# Fitting a minibinder to a helical face of nucleoside 2-deoxyribosyltransferase

The surface this binder covers on nucleoside 2-deoxyribosyltransferase is almost entirely helical. It mixes small residues with aromatic rings, methionines and several charged side chains, and the 82-residue minibinder meets it mainly with its second and third helices.

Target sequence: MKIYIAGPMTGVANDNRDTFNQVAKSLTGRGYIVLNPAALPPGLTQHQYMDICFAMLRAADCIFLLPGWKHSAGATAEYHYGYKMAIPTFNDLDTMPVIEQTINPTLA

Starting binder: NVFEGLSLEEIRELFYEFIDEGISEEEFFELLSELFDVLFDAYYSGDYSYFEYGDGISSFYYVYDLVVQEVIEAFYEKLEEQ

Modelled complex:
Amino acid sequence: MKIYIAGPMTGVANDNRDTFNQVAKSLTGRGYIVLNPAALPPGLTQHQYMDICFAMLRAADCIFLLPGWKHSAGATAEYHYGYKMAIPTFNDLDTMPVIEQTINPTLA
Amino acid sequence: NVFEGLSLEEIRELFYEFIDEGISEEEFFELLSELFDVLFDAYYSGDYSYFEYGDGISSFYYVYDLVVQEVIEAFYEKLEEQ
Repeated sequence: MKIYIAGPMTGVANDNRDTFNQVAKSLTGRGYIVLNPAALPPGLTQHQYMDICFAMLRAADCIFLLPGWKHSAGATAEYHYGYKMAIPTFNDLDTMPVIEQTINPTLA
Repeated sequence: NVFEGLSLEEIRELFYEFIDEGISEEEFFELLSELFDVLFDAYYSGDYSYFEYGDGISSFYYVYDLVVQEVIEAFYEKLEEQ
């Protein structure tokens, strides 16, 4: 199960990296494959950053929205993408499913 | 869609008109959804007219972000004045 972390980066202290990385660590511990924008190296142009982030979002099975997302242009795009594609969206780690559930259609 | 057929400049102008009228956050997010749909549908249907950038084509996500960074600041400034 791949999860993309969406939230504000520009204009937040340290580009909000501590928040992204804390959430990523928690989700990894829950068995998710985490697609984390804060893991990208420095030195990318804005175009390159956004192209890579969008590719991560397109690969994700679900989205985790960080606090403050309504004030971030990028995070609102990711929210609307998830809504348009009917991708599950979460905003509270305590409500997250633990480990992907295997559905066996022959035993349903 | 309220933005269908408009240029990016016309879209920005329309956003500012709605913001000046004092729309709610819910109404503002409805406008963001319509902008997203116009850009997404154009990009993935192969109509790149919104996305031309120098000698290349920008992603819809980058173009969305360019428009929204400007209007989102204006919206929340207006909301705080009320």

All structures and binding effects here are computed estimates, and none has been tested in an experiment. Each trial makes one or two replacements in the parent, meaning the best design so far, and is compared with it.

## Helix 2 along the target's His80 and Lys84

Trial 1 puts isoleucine in place of Phe29 and glycine in place of Ser33, and the design is predicted to bind better. Phe29 rests against the target's Trp69, Lys70 and Thr76, while the smaller isoleucine keeps the first two. Ser33 only grazes target His80, but in the variant the backbone at both positions hydrogen-bonds to it. Less bulk may let the histidine approach the helix, though neither replacement can be credited alone. Both are carried forward.

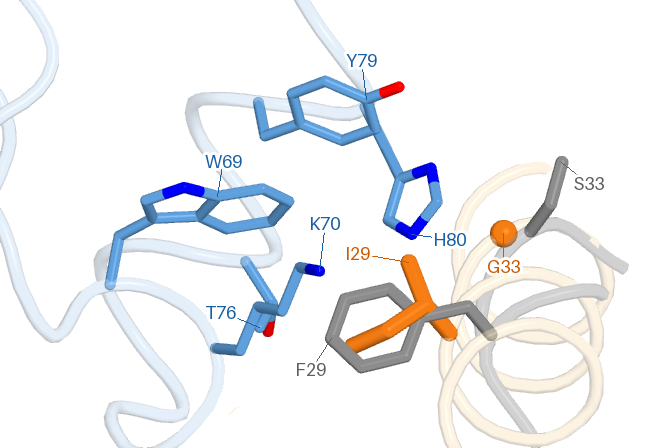
Isoleucine in place of Phe29 and glycine in place of Ser33, with old side chains gray, new ones orange, and target Trp69, Lys70, Thr76, Tyr79 and His80 blue. Here and below, any dashes link polar atoms that lie close in one sampled model; the text goes by what most predictions agree on, which may be fewer bonds.

With valine in place of Phe36 and tryptophan in place of Asp41, computed binding goes down sharply in trial 2. The phenyl ring spans target Ala77, His80, Tyr81 and Lys84, whereas valine reaches only His80. Tryptophan gives up the salt bridge to target Lys84 and finds no lasting partner. Either loss could account for the drop.

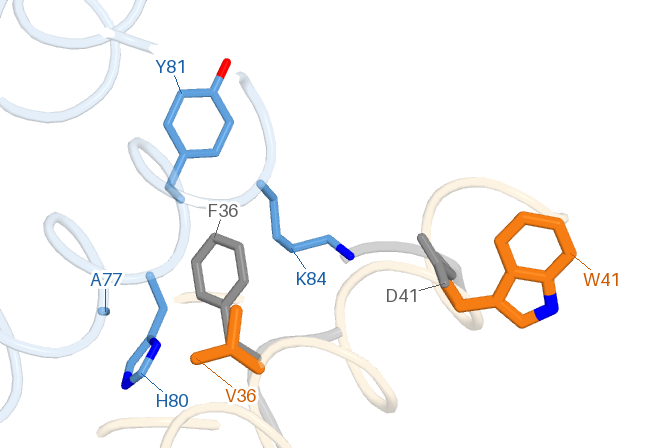
Valine in place of Phe36 and tryptophan in place of Asp41, with target Ala77, His80, Tyr81 and Lys84.

## Helix 3 across the target's Met50, Phe54 and Ala73

Trial 3 tries histidine in place of Asp65, and predicted binding stays about level. The ring keeps the contact with target Met50 and trades a hydrogen bond to the Gly74 backbone for packing against Ala73, perhaps an even exchange. The parent keeps its aspartate.

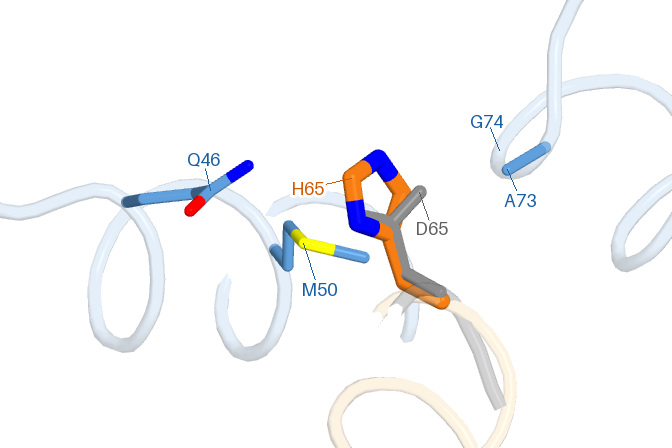
Histidine in place of Asp65, near target Gln46, Met50, Ala73 and Gly74.

Leucine in place of Ile72, in trial 4, has a neutral predicted effect and is not kept. Leucine still lies against target His71 and Ser72 but leaves Ala73, and binder Asp65 loses its bond to the target's Gly74 backbone. Neither lost contact seems essential.

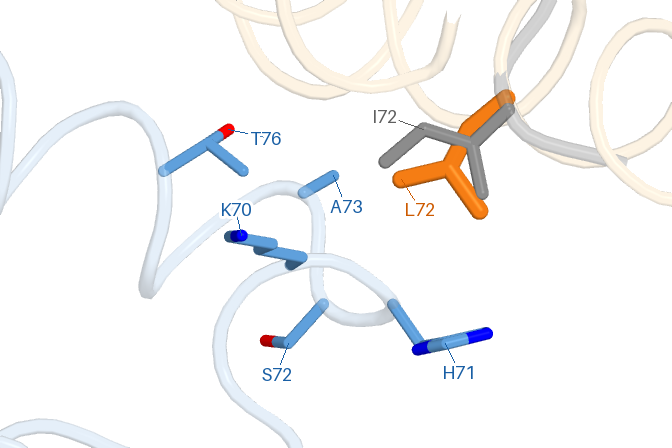
Leucine in place of Ile72, beside target His71, Ser72 and Ala73.

Trial 5 introduces tyrosine in place of Phe60, and computed binding goes up. The ring's own contacts do not explain this: phenylalanine sits against target Phe54, while tyrosine only brushes Phe54 and Tyr81. Next door, binder Tyr61 leaves target Gly74 to pack against and hydrogen-bond with target Asp51, which loses its bond to binder Ser59. The benefit may therefore be indirect. This design becomes the parent.

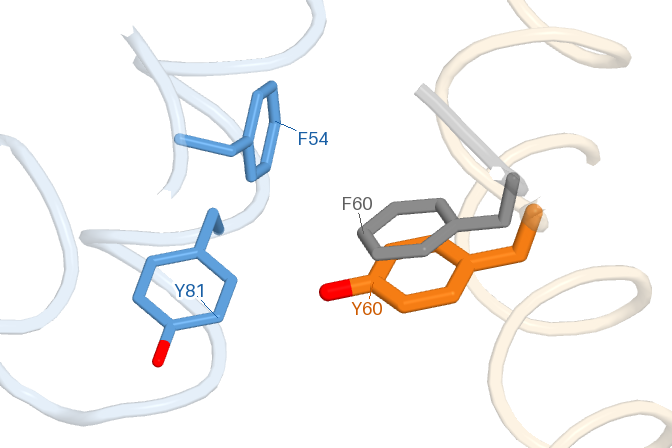
Tyrosine in place of Phe60, with target Phe54 and Tyr81.

## The middle of the interface and its borders

In trial 6, proline in place of Ser59 comes with phenylalanine in place of Tyr64, and the predicted effect is strongly negative. The loop residue at 59 exchanges a faint contact with target Asp51 for one with His47. Phe64 cannot make tyrosine's hydrogen bond to target Thr76 and settles over Ala73, Gly74 and Ala77. The whole binder shifts, and its Phe36 leaves target Tyr81 and Lys84. A stiffer loop, the missing hydroxyl or both could be responsible.

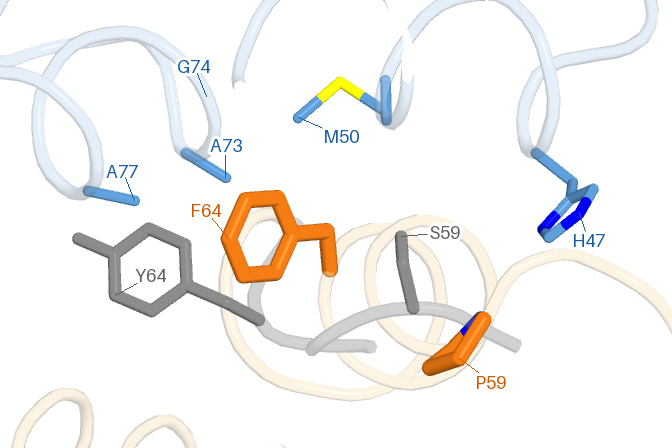
Proline in place of Ser59 and phenylalanine in place of Tyr64, with the old binder overlaid on the new pose near target His47, Met50, Ala73, Gly74 and Ala77.

Trial 7, with tyrosine in place of Gly33 and threonine in place of Tyr62, is predicted to bind far worse. Tyr33 leans on target Tyr79 and His80, but the backbone bonds from binder positions 29 and 33 to His80 disappear. Thr62 loses the old contact with target His47. The binder moves, breaking the salt bridge from its Glu25 to target Lys70. Crowding at 33 is plausible, although the paired replacements leave the cause open.

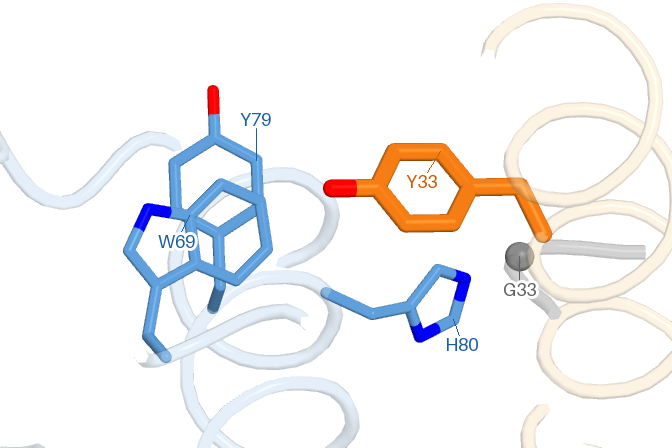
Tyrosine in place of Gly33, with target Trp69, Tyr79 and His80.

For glutamate in place of Gln69, trial 8 predicts essentially unchanged binding. Glutamine skims target Gln46 and Ala73, while glutamate hydrogen-bonds to Gln46. The new bond may only repay the cost of stripping water from a charged group, and the parent stays.

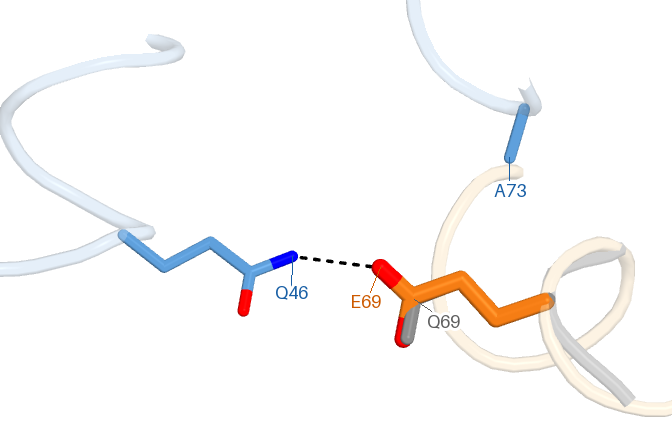
Glutamate in place of Gln69, near target Gln46 and Ala73.

Trial 9 tests phenylalanine in place of Tyr64 alone, and computed binding goes down steeply. The ring still meets target Ala77 but loses both packing and hydrogen bonding with Thr76. Binder Tyr76 also loses its bond to the target's Lys70 backbone. Since only a hydroxyl is removed, its bond to Thr76 looks like an anchor, and its absence may also explain trial 6.

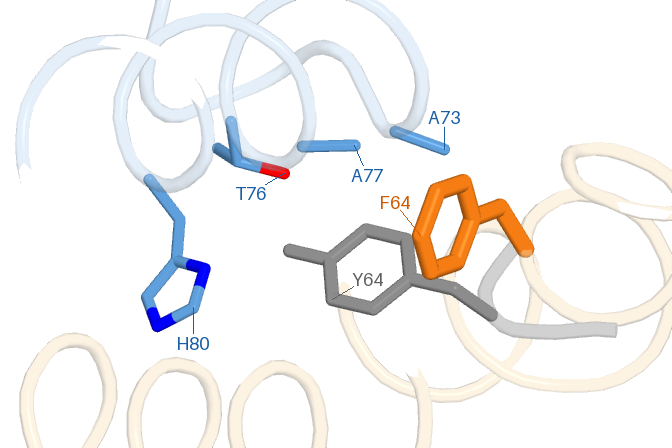
Phenylalanine in place of Tyr64, among target Ala73, Thr76, Ala77 and His80.

## Around the target's Lys70 and Ala73

Trial 10 places aspartate in place of Glu26 on helix 2, with little predicted effect. The glutamate has no regular partner, whereas aspartate forms a salt bridge with target Lys70. That lysine already pairs with binder Glu25, so another acid may add little. The parent is retained.

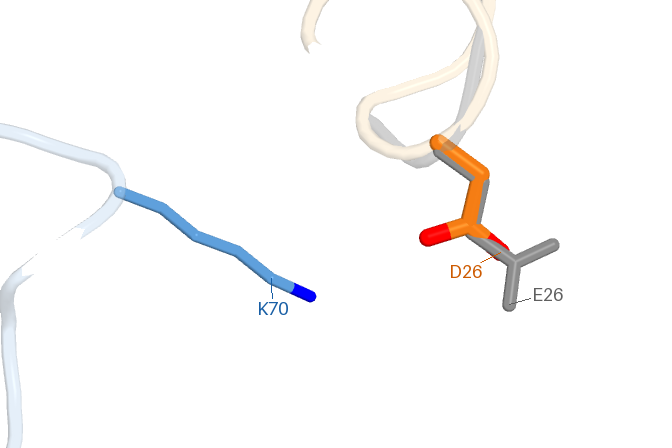
Aspartate in place of Glu26, beside target Lys70.

Alanine in place of Val68 leaves computed binding about the same in trial 11, and valine stays. Both side chains reach from helix 3 to target Ala73, so a methyl group appears sufficient. Binder Tyr76 again loses its bond to the target's Lys70 backbone, suggesting that this loss is not the main problem in trial 9.

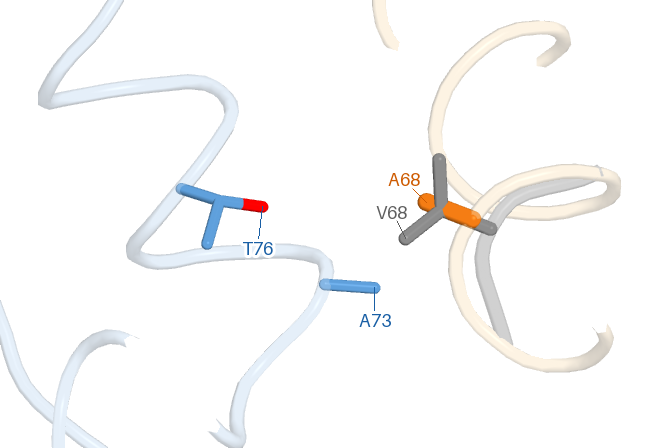
Alanine in place of Val68, facing target Ala73 and Thr76.

Trial 12 combines aspartate in place of Glu26 with glutamate in place of Gln69, and the predicted effect is neutral. Asp26 again pairs with target Lys70, but Glu69 now only grazes target Gln46 and Ala73, so its earlier hydrogen bond seems fragile. Neither replacement is adopted.

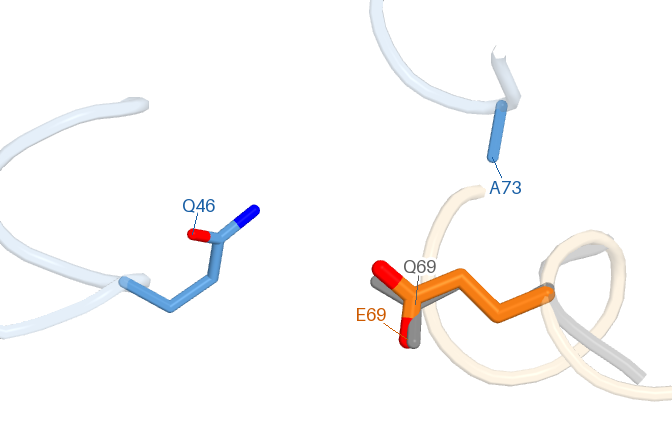
Glutamate in place of Gln69, with target Gln46 and Ala73.

## From the target's Phe54 patch to its His71 edge

With arginine in place of Tyr61, early in helix 3, the trial 13 design is predicted to bind worse. Arginine keeps contact with target Met50 and Phe54 and adds Ala77, but loses tyrosine's packing and hydrogen bond with Asp51. Despite the opposite charges, no salt bridge appears. A rigid ring with a polar tip probably suits this partly hydrophobic patch better than a flexible cation.

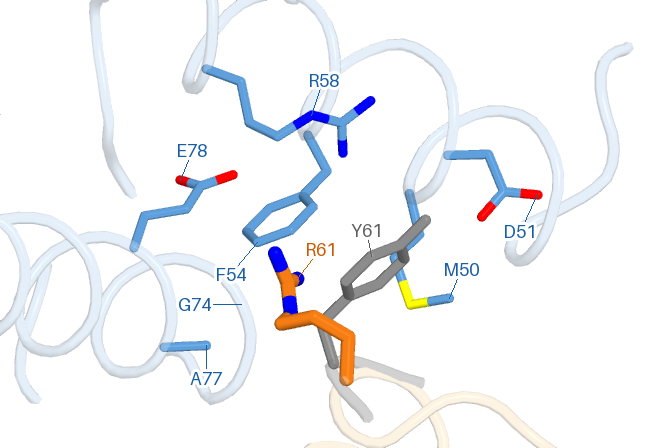
Arginine in place of Tyr61, among target Met50, Asp51, Phe54 and Ala77.

Trial 14 pairs aspartate in place of Glu30 with alanine in place of Val68, and computed binding hardly moves. Neither acid at 30 engages the target consistently, and Ala68 still meets target Ala73. The parent remains.

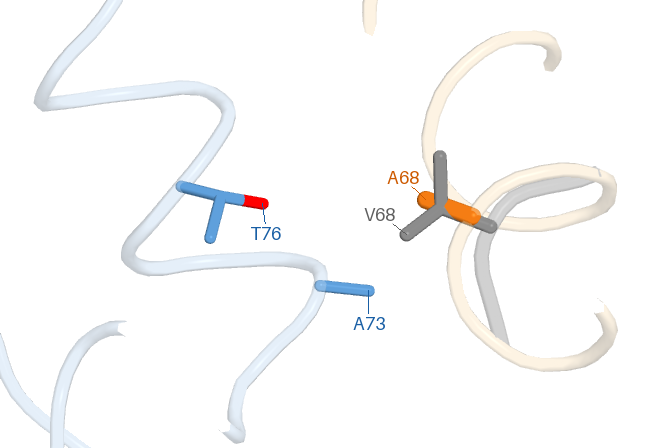
Alanine in place of Val68, near target Ala73 and Thr76.

For isoleucine in place of Tyr61 plus glutamate in place of Tyr76, in trial 15, the predicted effect is negative. Ile61 retains target Phe54 but loses Met50 and Asp51. Glu76 hydrogen-bonds to target His71, giving up the ring's packing against Lys70 and His71 and its bond to the Lys70 backbone. The result fits a preference for tyrosine at 61, but either replacement could contribute.

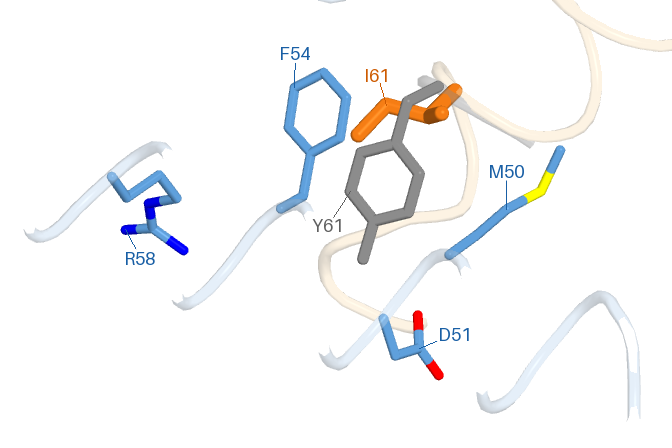
Isoleucine in place of Tyr61, with target Met50, Asp51, Phe54 and Arg58.

Trial 16 uses isoleucine in place of both Glu25 and Val68, and is predicted to bind much worse. In the parent, these residues form a salt bridge with target Lys70 and touch target Ala73, respectively. The variant cannot be placed reliably on the target, so lost charge pairing or crowding at 68 remain guesses.

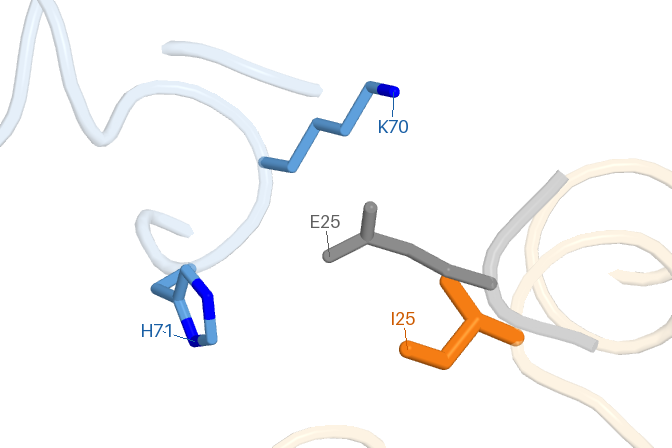
Isoleucine in place of Glu25, with target Lys70 and His71.

In trial 17, serine in place of Tyr62 and threonine in place of Ile72 leave predicted binding roughly unchanged, and neither is kept. Where tyrosine rests on target His47, serine only skims His47 and Met50. Threonine keeps target His71 but loses Ser72. Binder Tyr76 lets go of target Lys70, while binder Asp65 gains a hydrogen bond to target Gln46. The lost contacts may be minor, or offset by that bond.

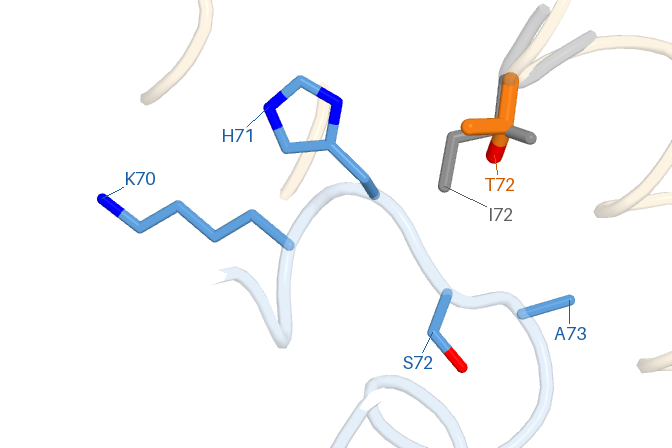
Threonine in place of Ile72, beside target Lys70, His71, Ser72 and Ala73.

## The whole interface

The best design comes from trial 5 and carries isoleucine in place of Phe29, glycine in place of Ser33 and tyrosine in place of Phe60. It is predicted to bind far better than the starting binder, with a confidently modeled interface.

Final binder: NVFEGLSLEEIRELFYEFIDEGISEEEFIELLGELFDVLFDAYYSGDYSYFEYGDGISSYYYVYDLVVQEVIEAFYEKLEEQ

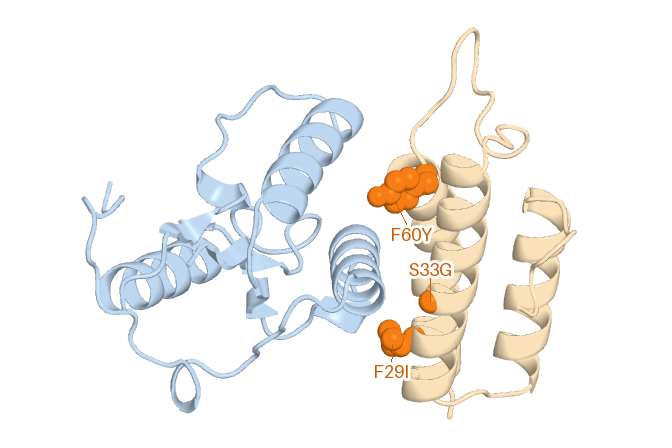
The final complex, with the target pale blue, the binder pale orange and side chains that differ from the start as orange spheres.

On binder helix 3, the predictions favor two tyrosines that both pack and hydrogen-bond: Tyr64 at target Thr76 and Ala77, and Tyr61 at target Met50, Asp51 and Phe54. They argue against removing the hydroxyl at 64 or the ring at 61. Tyrosine is also preferred to phenylalanine at 60. Positions 62, 65, 69 and 72 tolerate some variation, and 68 accepts alanine as well as valine.

On helix 2, the evidence comes mostly from paired replacements and is less specific. The predictions favor compact Ile29 and Gly33 beside target His80, a broad aromatic ring at 36, and acids at 25 and 41 facing target Lys70 and Lys84. Designs that add bulk at 33, shrink 36 or swap those acids for hydrophobic residues have much weaker computed binding, while extra polar contacts from 26 or 69 bring no clear predicted gain.